# Stepwise changes to a minibinder against a DUF4398 protein

The target was a bacterial DUF4398 domain-containing protein.

Target sequence: MYRYISGIVVLSMLWSGTALGAGVSRETAERIRQLGDIAATMAKGKSAEYAKDLLDVAQATITAAQAAITAGNEKEALQKAELADLQLKVADAKGAEKDLSEQVAVRRSELKKLEAQLERYRQGEEN

Starting binder sequence: MSKEELIKALKEFVELYKEVVDLEKRIAKADDEEERKKLEEELEEKNKKLFEVMDKLFDNGVTADQLARALIIYEALENQ

In silico complex, binder last:
């Protein structure tokens, strides 16, 4: 079964005809690709509005992970992917928290308008 | 690892994470190359410590999802 992205290292196992020990990091490369897609999606959403600074940091971490793959450092690439994942999760939570707070404020304003309208109607009815 | 050691490691993880994010933001804003290089060296040192603590937590059964939840909770507590 293929992964969607593979980290490819030039194979030096010519004598055996196998790819054993080639720097295969399909899972790590696929994870980094997926993190990049998540960050790009979040950049178009509410997280870009409410957590832009952390989203920018996460995107830089993903770039560093990609550089680590190019350098053949799978351990560093995986570590950067773990950090980016944490950064994106926190950015998403900050965006969701701010969005909910704004929705509550809108609902309170709507309630105040309805209460004022009802009070004017009540006063008119009594007169 | 004892519960006390686990809690200490989790608090250390949160502090190191915050330092790493701060350094990354400062590096993005740095105009002077010597300042940027100094910050990048500090970042490399802090990242090394951060991943040492993360590896210890993972070895003791803490998941990446639990670490993310800890970061969110601690940030919420700081905003009280």

All structures and outcomes described here were computed, and none was measured in an experiment.

## Round 1: Met54Leu

Met54, in the binder's second helix, lay at the edge of contact with the target's Glu82 and Leu86. With leucine there, the design ranked far lower and the change was dropped. The variant could not be placed reliably on the target, so contacts offered no explanation. Methionine's flexible, unbranched chain may fit a space that leucine cannot.

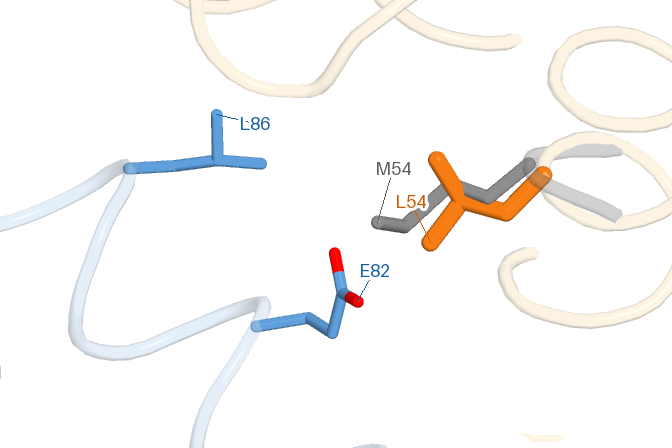
Met54Leu laid onto the earlier design's pose near Glu82 and Leu86, with the old side chain gray, the new one orange and target residues blue. Throughout, dashed lines are the polar contacts of just the one model drawn; the text follows the consensus of the predictions, so the two can differ.

## Round 2: Ala64Thr

Ala64, in binder helix 3, only grazed the target's Glu82 and Leu86. Threonine was predicted to strengthen binding and entered the baseline. It hydrogen-bonded to Glu82 and rested against Asp85 and Leu86. Its hydroxyl and methyl groups probably suited this border between acidic and nonpolar surface.

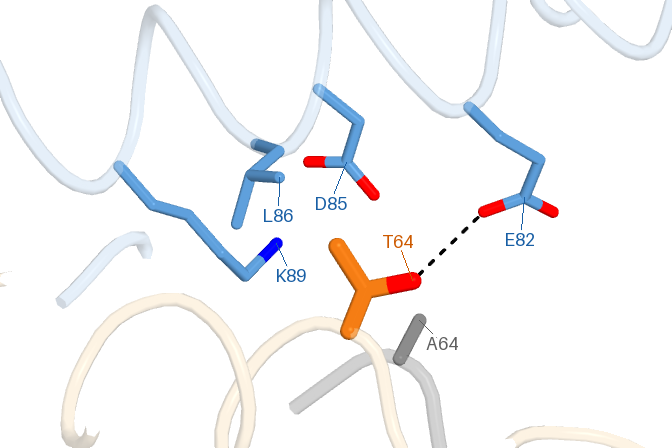
Ala64Thr with target residues Glu82, Asp85, Leu86 and Lys89.

## Round 3: Phe51Asn

The ring of Phe51, in binder helix 2, lay against the target's Gln79 and Leu83. The asparagine variant was predicted to bind worse and was set aside. Asn51 hydrogen-bonded to Gln79 but did not reach Leu83, suggesting that the polar bond could not replace the ring's hydrophobic coverage.

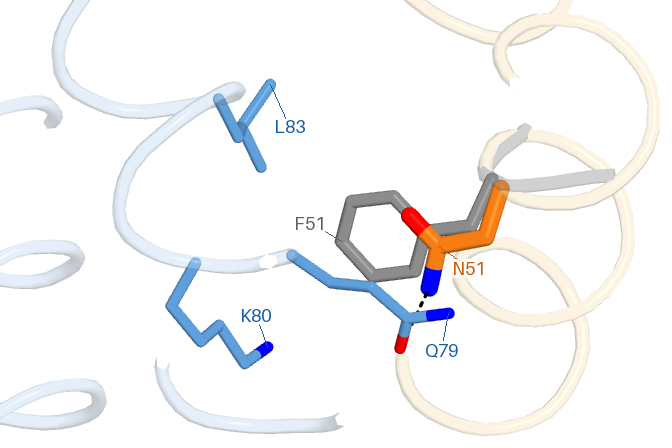
Phe51Asn with target residues Gln79, Lys80 and Leu83.

## Round 4: Leu67Gly

Leu67, in binder helix 3, made only marginal contact with the target's Leu86. Glycine ranked far lower, and leucine stayed. The marginal contact persisted, but the binder's Glu24 lost its hold on target Val57, Thr61 and Gln87. Glycine favors helices poorly and leaves a cavity, so it may have disturbed the binder's own packing.

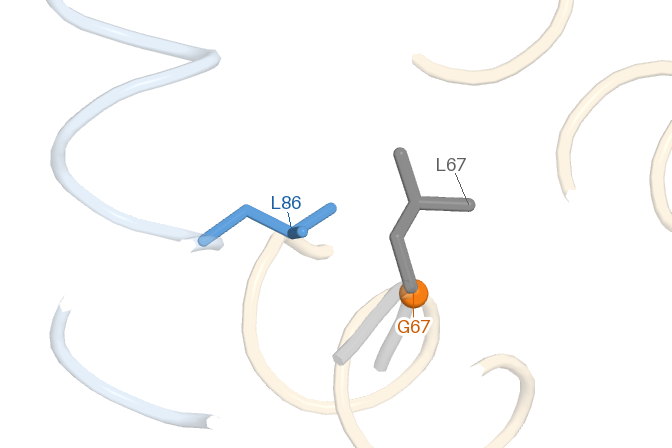
Leu67Gly near target Leu86, with the old binder laid onto the new pose.

## Round 5: Asn47Gln

Asn47, in binder helix 2, fell just short of firm contact with the target's Lys80 and Leu83. The change was expected to enhance affinity and joined Ala64Thr in the baseline. Gln47 hydrogen-bonded to Lys80, probably because an extra methylene brought its amide within reach. Neighboring binder residues also engaged, Leu50 with Leu83, Phe51 with Lys80 and Asp55 with Gln79.

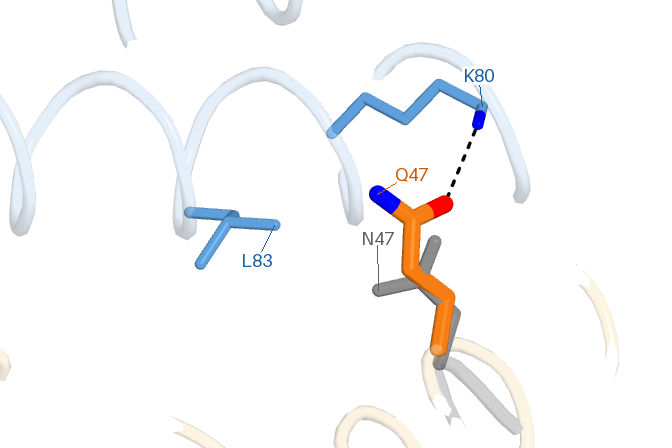
Asn47Gln with target residues Lys80 and Leu83.

## Round 6: Tyr17Leu

Tyr17, in binder helix 1, leaned on the target's Leu83 and Gln87. Leucine was predicted to weaken binding greatly and was rejected. It only skimmed Leu83, Leu86 and Gln87, and the binder's Glu24 lost its hydrogen bonds to Thr61 and Gln87. The site apparently needed the ring's reach and breadth as well as hydrophobicity.

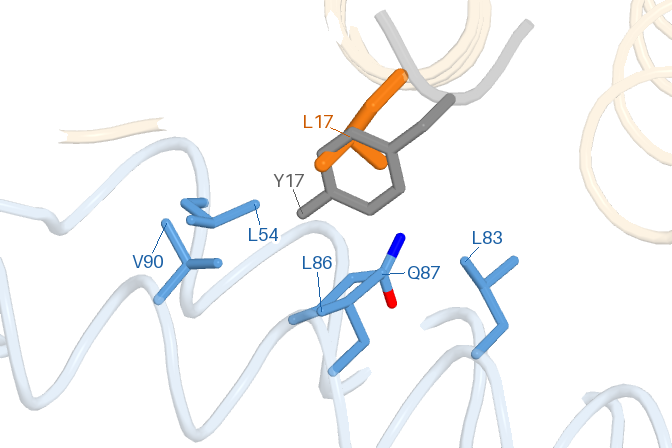
Tyr17Leu with target residues Leu54, Leu83, Leu86, Gln87 and Val90.

## Round 7: Ala68Leu

Ala68, in binder helix 3, sat against the target's Lys89. The leucine variant ranked about level with the baseline and was not adopted. Leu68 additionally reached Leu86 and Val90, but the binder's Met54 left Leu86 and its Leu71 left Val90. The added bulk seemed to redistribute packing without net benefit.

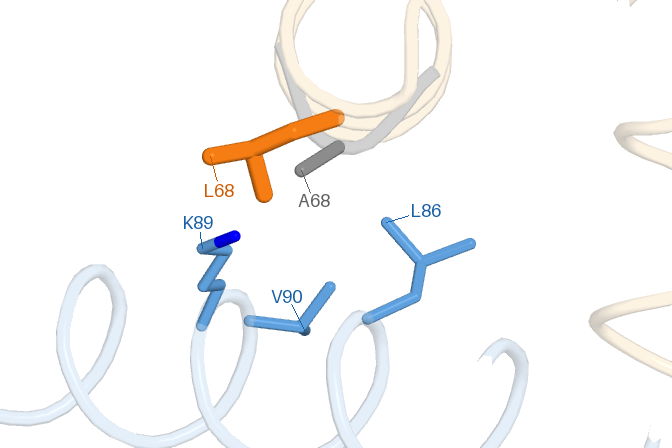
Ala68Leu with target residues Leu86, Lys89 and Val90.

## Round 8: Asp55Thr

Asp55, in binder helix 2, formed a salt bridge with the target's Lys75 and a hydrogen bond with Gln79. Threonine left predicted affinity essentially unchanged, and aspartate remained. Thr55 kept only a faint contact with Gln79. The lost bonds probably contributed little, as is common where water competes for polar groups.

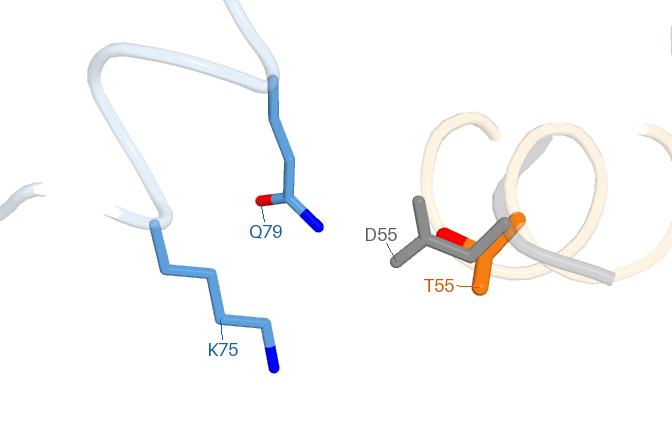
Asp55Thr with target residues Lys75 and Gln79.

## Round 9: Val21Glu

Val21, in binder helix 1, touched the target's Leu54. The variant was predicted to bind about as well, so the baseline stood. Glu21 still met Leu54, plausibly through its methylenes, with the carboxylate free to face solvent.

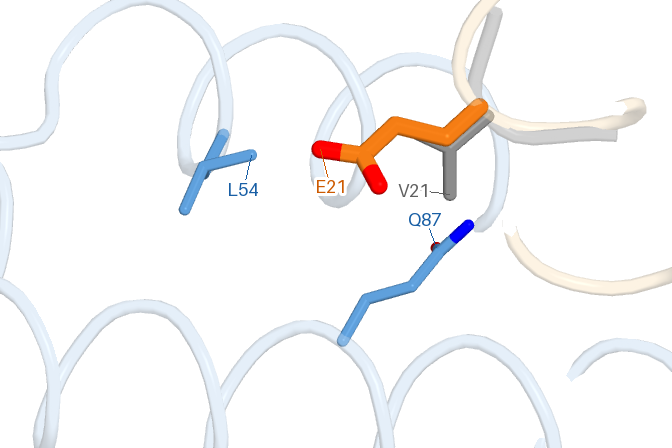
Val21Glu with target residues Leu54 and Gln87.

## Round 10: Glu24Lys

Glu24, in binder helix 1, lay against the target's Val57 and hydrogen-bonded to Thr61 and Gln87. Reversing its charge was expected to reduce affinity, and the change was discarded. Lys24 kept Val57 and Thr61 but lost Gln87, while the bond from binder Gln47 to target Lys80 also disappeared. Lysine's side chain cannot accept hydrogen bonds, which may have prevented it from bridging Thr61 and Gln87.

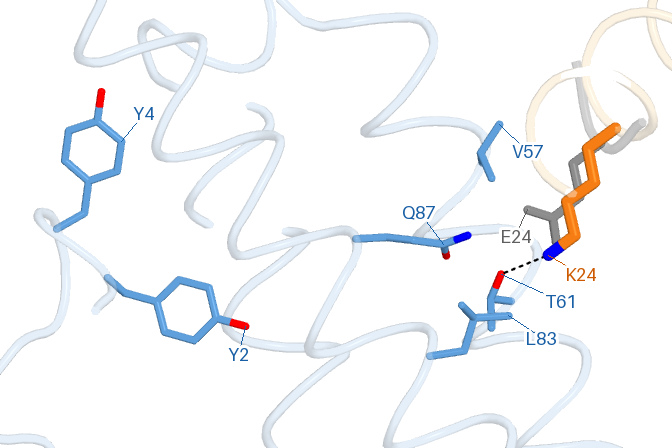
Glu24Lys with target residues including Val57, Thr61 and Gln87.

## Round 11: Phe51Asn

This change was tried again with Gln47 present, where the binder's Phe51 covered the target's Gln79, Lys80 and Leu83. It ranked far lower and was dropped. Asn51 engaged only Gln79, and binder Gln47 and Leu50 parted from Lys80 and Leu83, respectively. The ring probably supported the contacts gained in round 5, making its removal costlier.

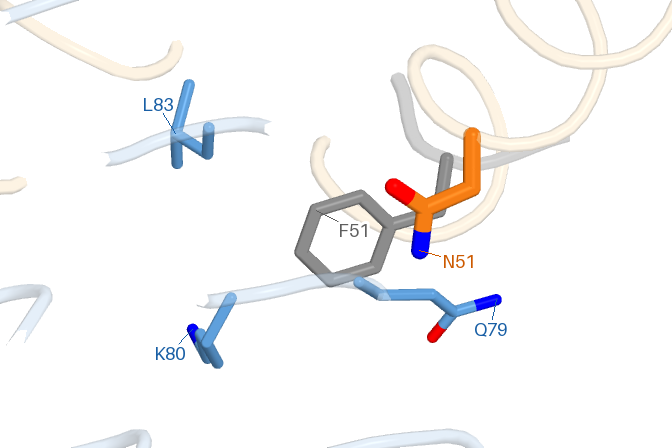
Phe51Asn with target residues Gln79, Lys80 and Leu83.

## Round 12: Phe51Leu

The same binder ring, spanning target Gln79, Lys80 and Leu83, was next replaced by leucine. Binding was predicted to weaken, so phenylalanine was retained. Leu51 held Gln79 and Leu83 but missed Lys80, and the binder's Glu24 lost its bonds to Thr61 and Gln87. A smaller nonpolar group apparently replaced the ring only in part.

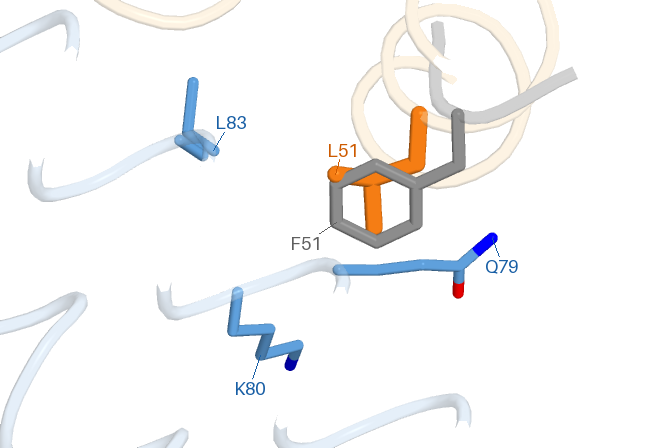
Phe51Leu with target residues Gln79, Lys80 and Leu83.

## Round 13: Thr64Met

The binder's Thr64 hydrogen-bonded to target Glu82 and contacted Asp85 and Leu86. Methionine ranked about the same and was not taken forward. It lay against the same residues without the hydrogen bond. Filling this space may therefore have mattered as much as the hydroxyl in round 2.

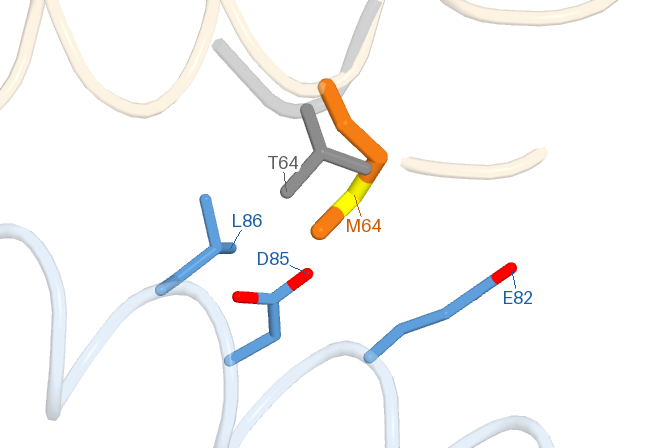
Thr64Met with target residues Glu82, Asp85 and Leu86.

## Round 14: Leu67Glu

The binder's Leu67, at the fringe of target Leu86, was changed to glutamate. The variant was predicted to bind worse and was not kept. Glu67 remained peripheral, but binder Leu50, Asp55 and Phe58 lost contact with Leu83, Gln79 and Glu82, respectively. Together with the glycine result, this suggested that leucine supports the binder's fold from behind the interface.

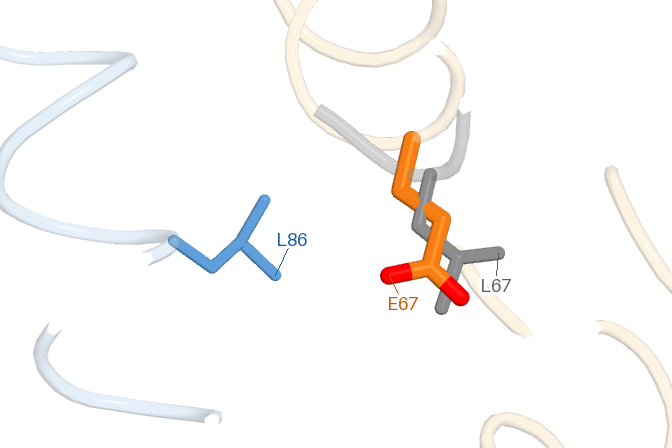
Leu67Glu near target Leu86.

## Round 15: Glu40Ser

Glu40, in binder helix 2, had no persistent partner on the target. Serine made no appreciable difference to predicted binding, and the baseline was unchanged. Ser40 found no lasting partner either, consistent with a position outside the interface.

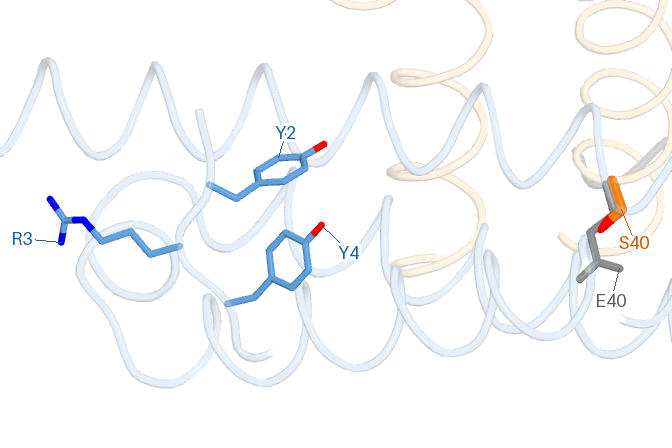
Glu40Ser with target residues Tyr2, Arg3 and Tyr4.

## Round 16: Asp55Glu

The binder's Asp55, bonded to target Lys75 and Gln79, was lengthened by a methylene. The variant ranked alongside the baseline, which kept aspartate. Glu55 merely brushed Lys75 and formed neither bond. As with threonine, these interactions appeared dispensable.

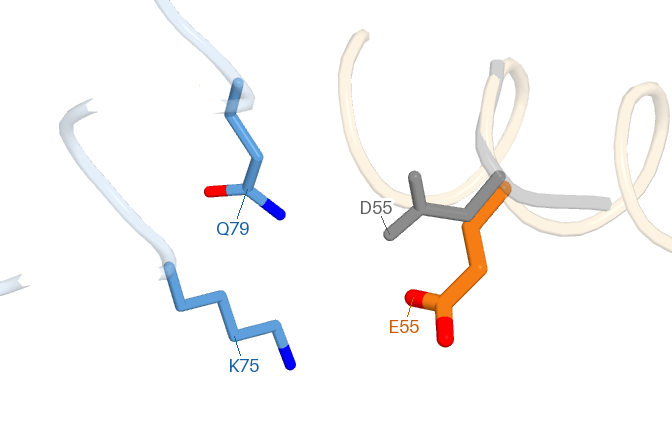
Asp55Glu with target residues Lys75 and Gln79.

## Round 17: Phe13Lys

Phe13, in binder helix 1, rested on the target's Leu86. Lysine was expected to reduce affinity sharply and was rejected. Lys13 made no stable contact with the target. The change probably removed hydrophobic cover from Leu86 and placed a charge in nonpolar surroundings.

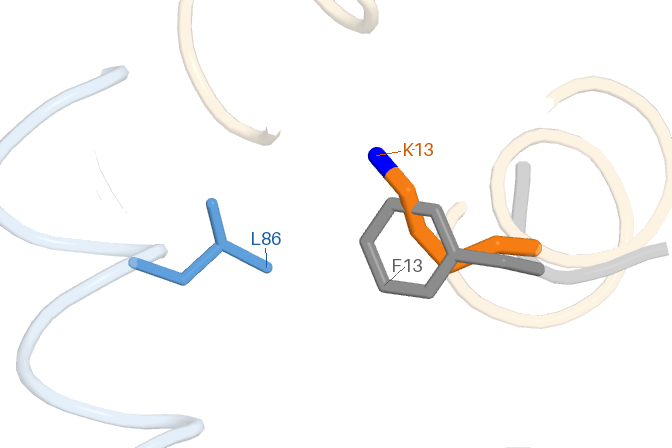
Phe13Lys near target Leu86.

## Round 18: Glu24Gln

The binder's Glu24, which touched target Val57 and bonded to Thr61 and Gln87, was replaced by its neutral amide. The variant was predicted to bind better and became the baseline. Gln24 kept the same interactions, so contacts alone did not explain the gain. Glutamine can both donate and accept hydrogen bonds, and it may be less costly to bury than glutamate or lysine.

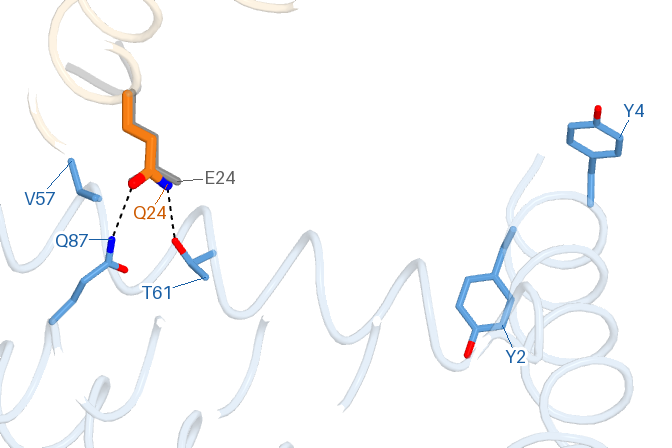
Glu24Gln with target residues including Val57, Thr61 and Gln87.

## The final design and what the target favors

The best design carried Glu24Gln+Asn47Gln+Ala64Thr and ranked far higher than the start, with a confidently modelled interface. In that model the binder's Gln47 lay against target Leu83 without the earlier bond to Lys80, so that bond remained uncertain.

Final binder sequence: MSKEELIKALKEFVELYKEVVDLQKRIAKADDEEERKKLEEELEEKQKKLFEVMDKLFDNGVTTDQLARALIIYEALENQ

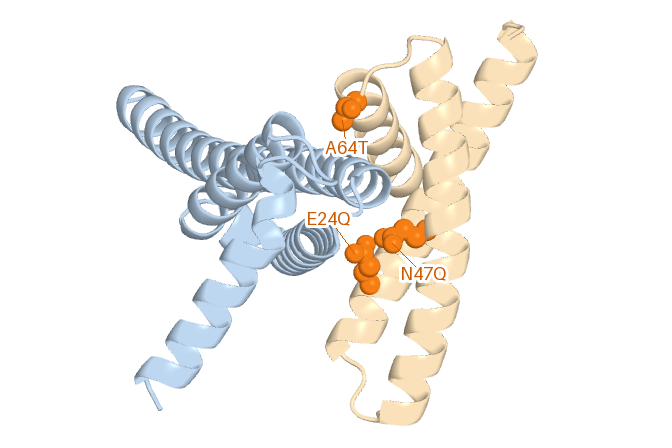
The final complex, with the target pale blue, the binder pale orange and side chains that differ from the start as orange spheres.

The predictions favored broad hydrophobic coverage of the target's Leu83 and Leu86, supplied by aromatic rings at binder positions 13, 17 and 51. They also preferred methionine at 54 and leucine at 67, the latter probably for the binder's fold.

Around that center, they favored neutral side chains long enough to reach the target: glutamine at 24 for Thr61 and Gln87, glutamine at 47 beside Lys80 and Leu83, and threonine or methionine at 64 against Glu82 and Leu86. Binder positions 21, 40, 55 and 68 tolerated the changes tried. The salt bridges from binder Asp65 and Glu75 to target Lys89 and Lys94 were present at the start and end but went untested.

The predictions argued against replacing the aromatic rings with smaller or polar groups, against leucine at 54, against glycine at 67, and against a charge at 13, 24 or 67.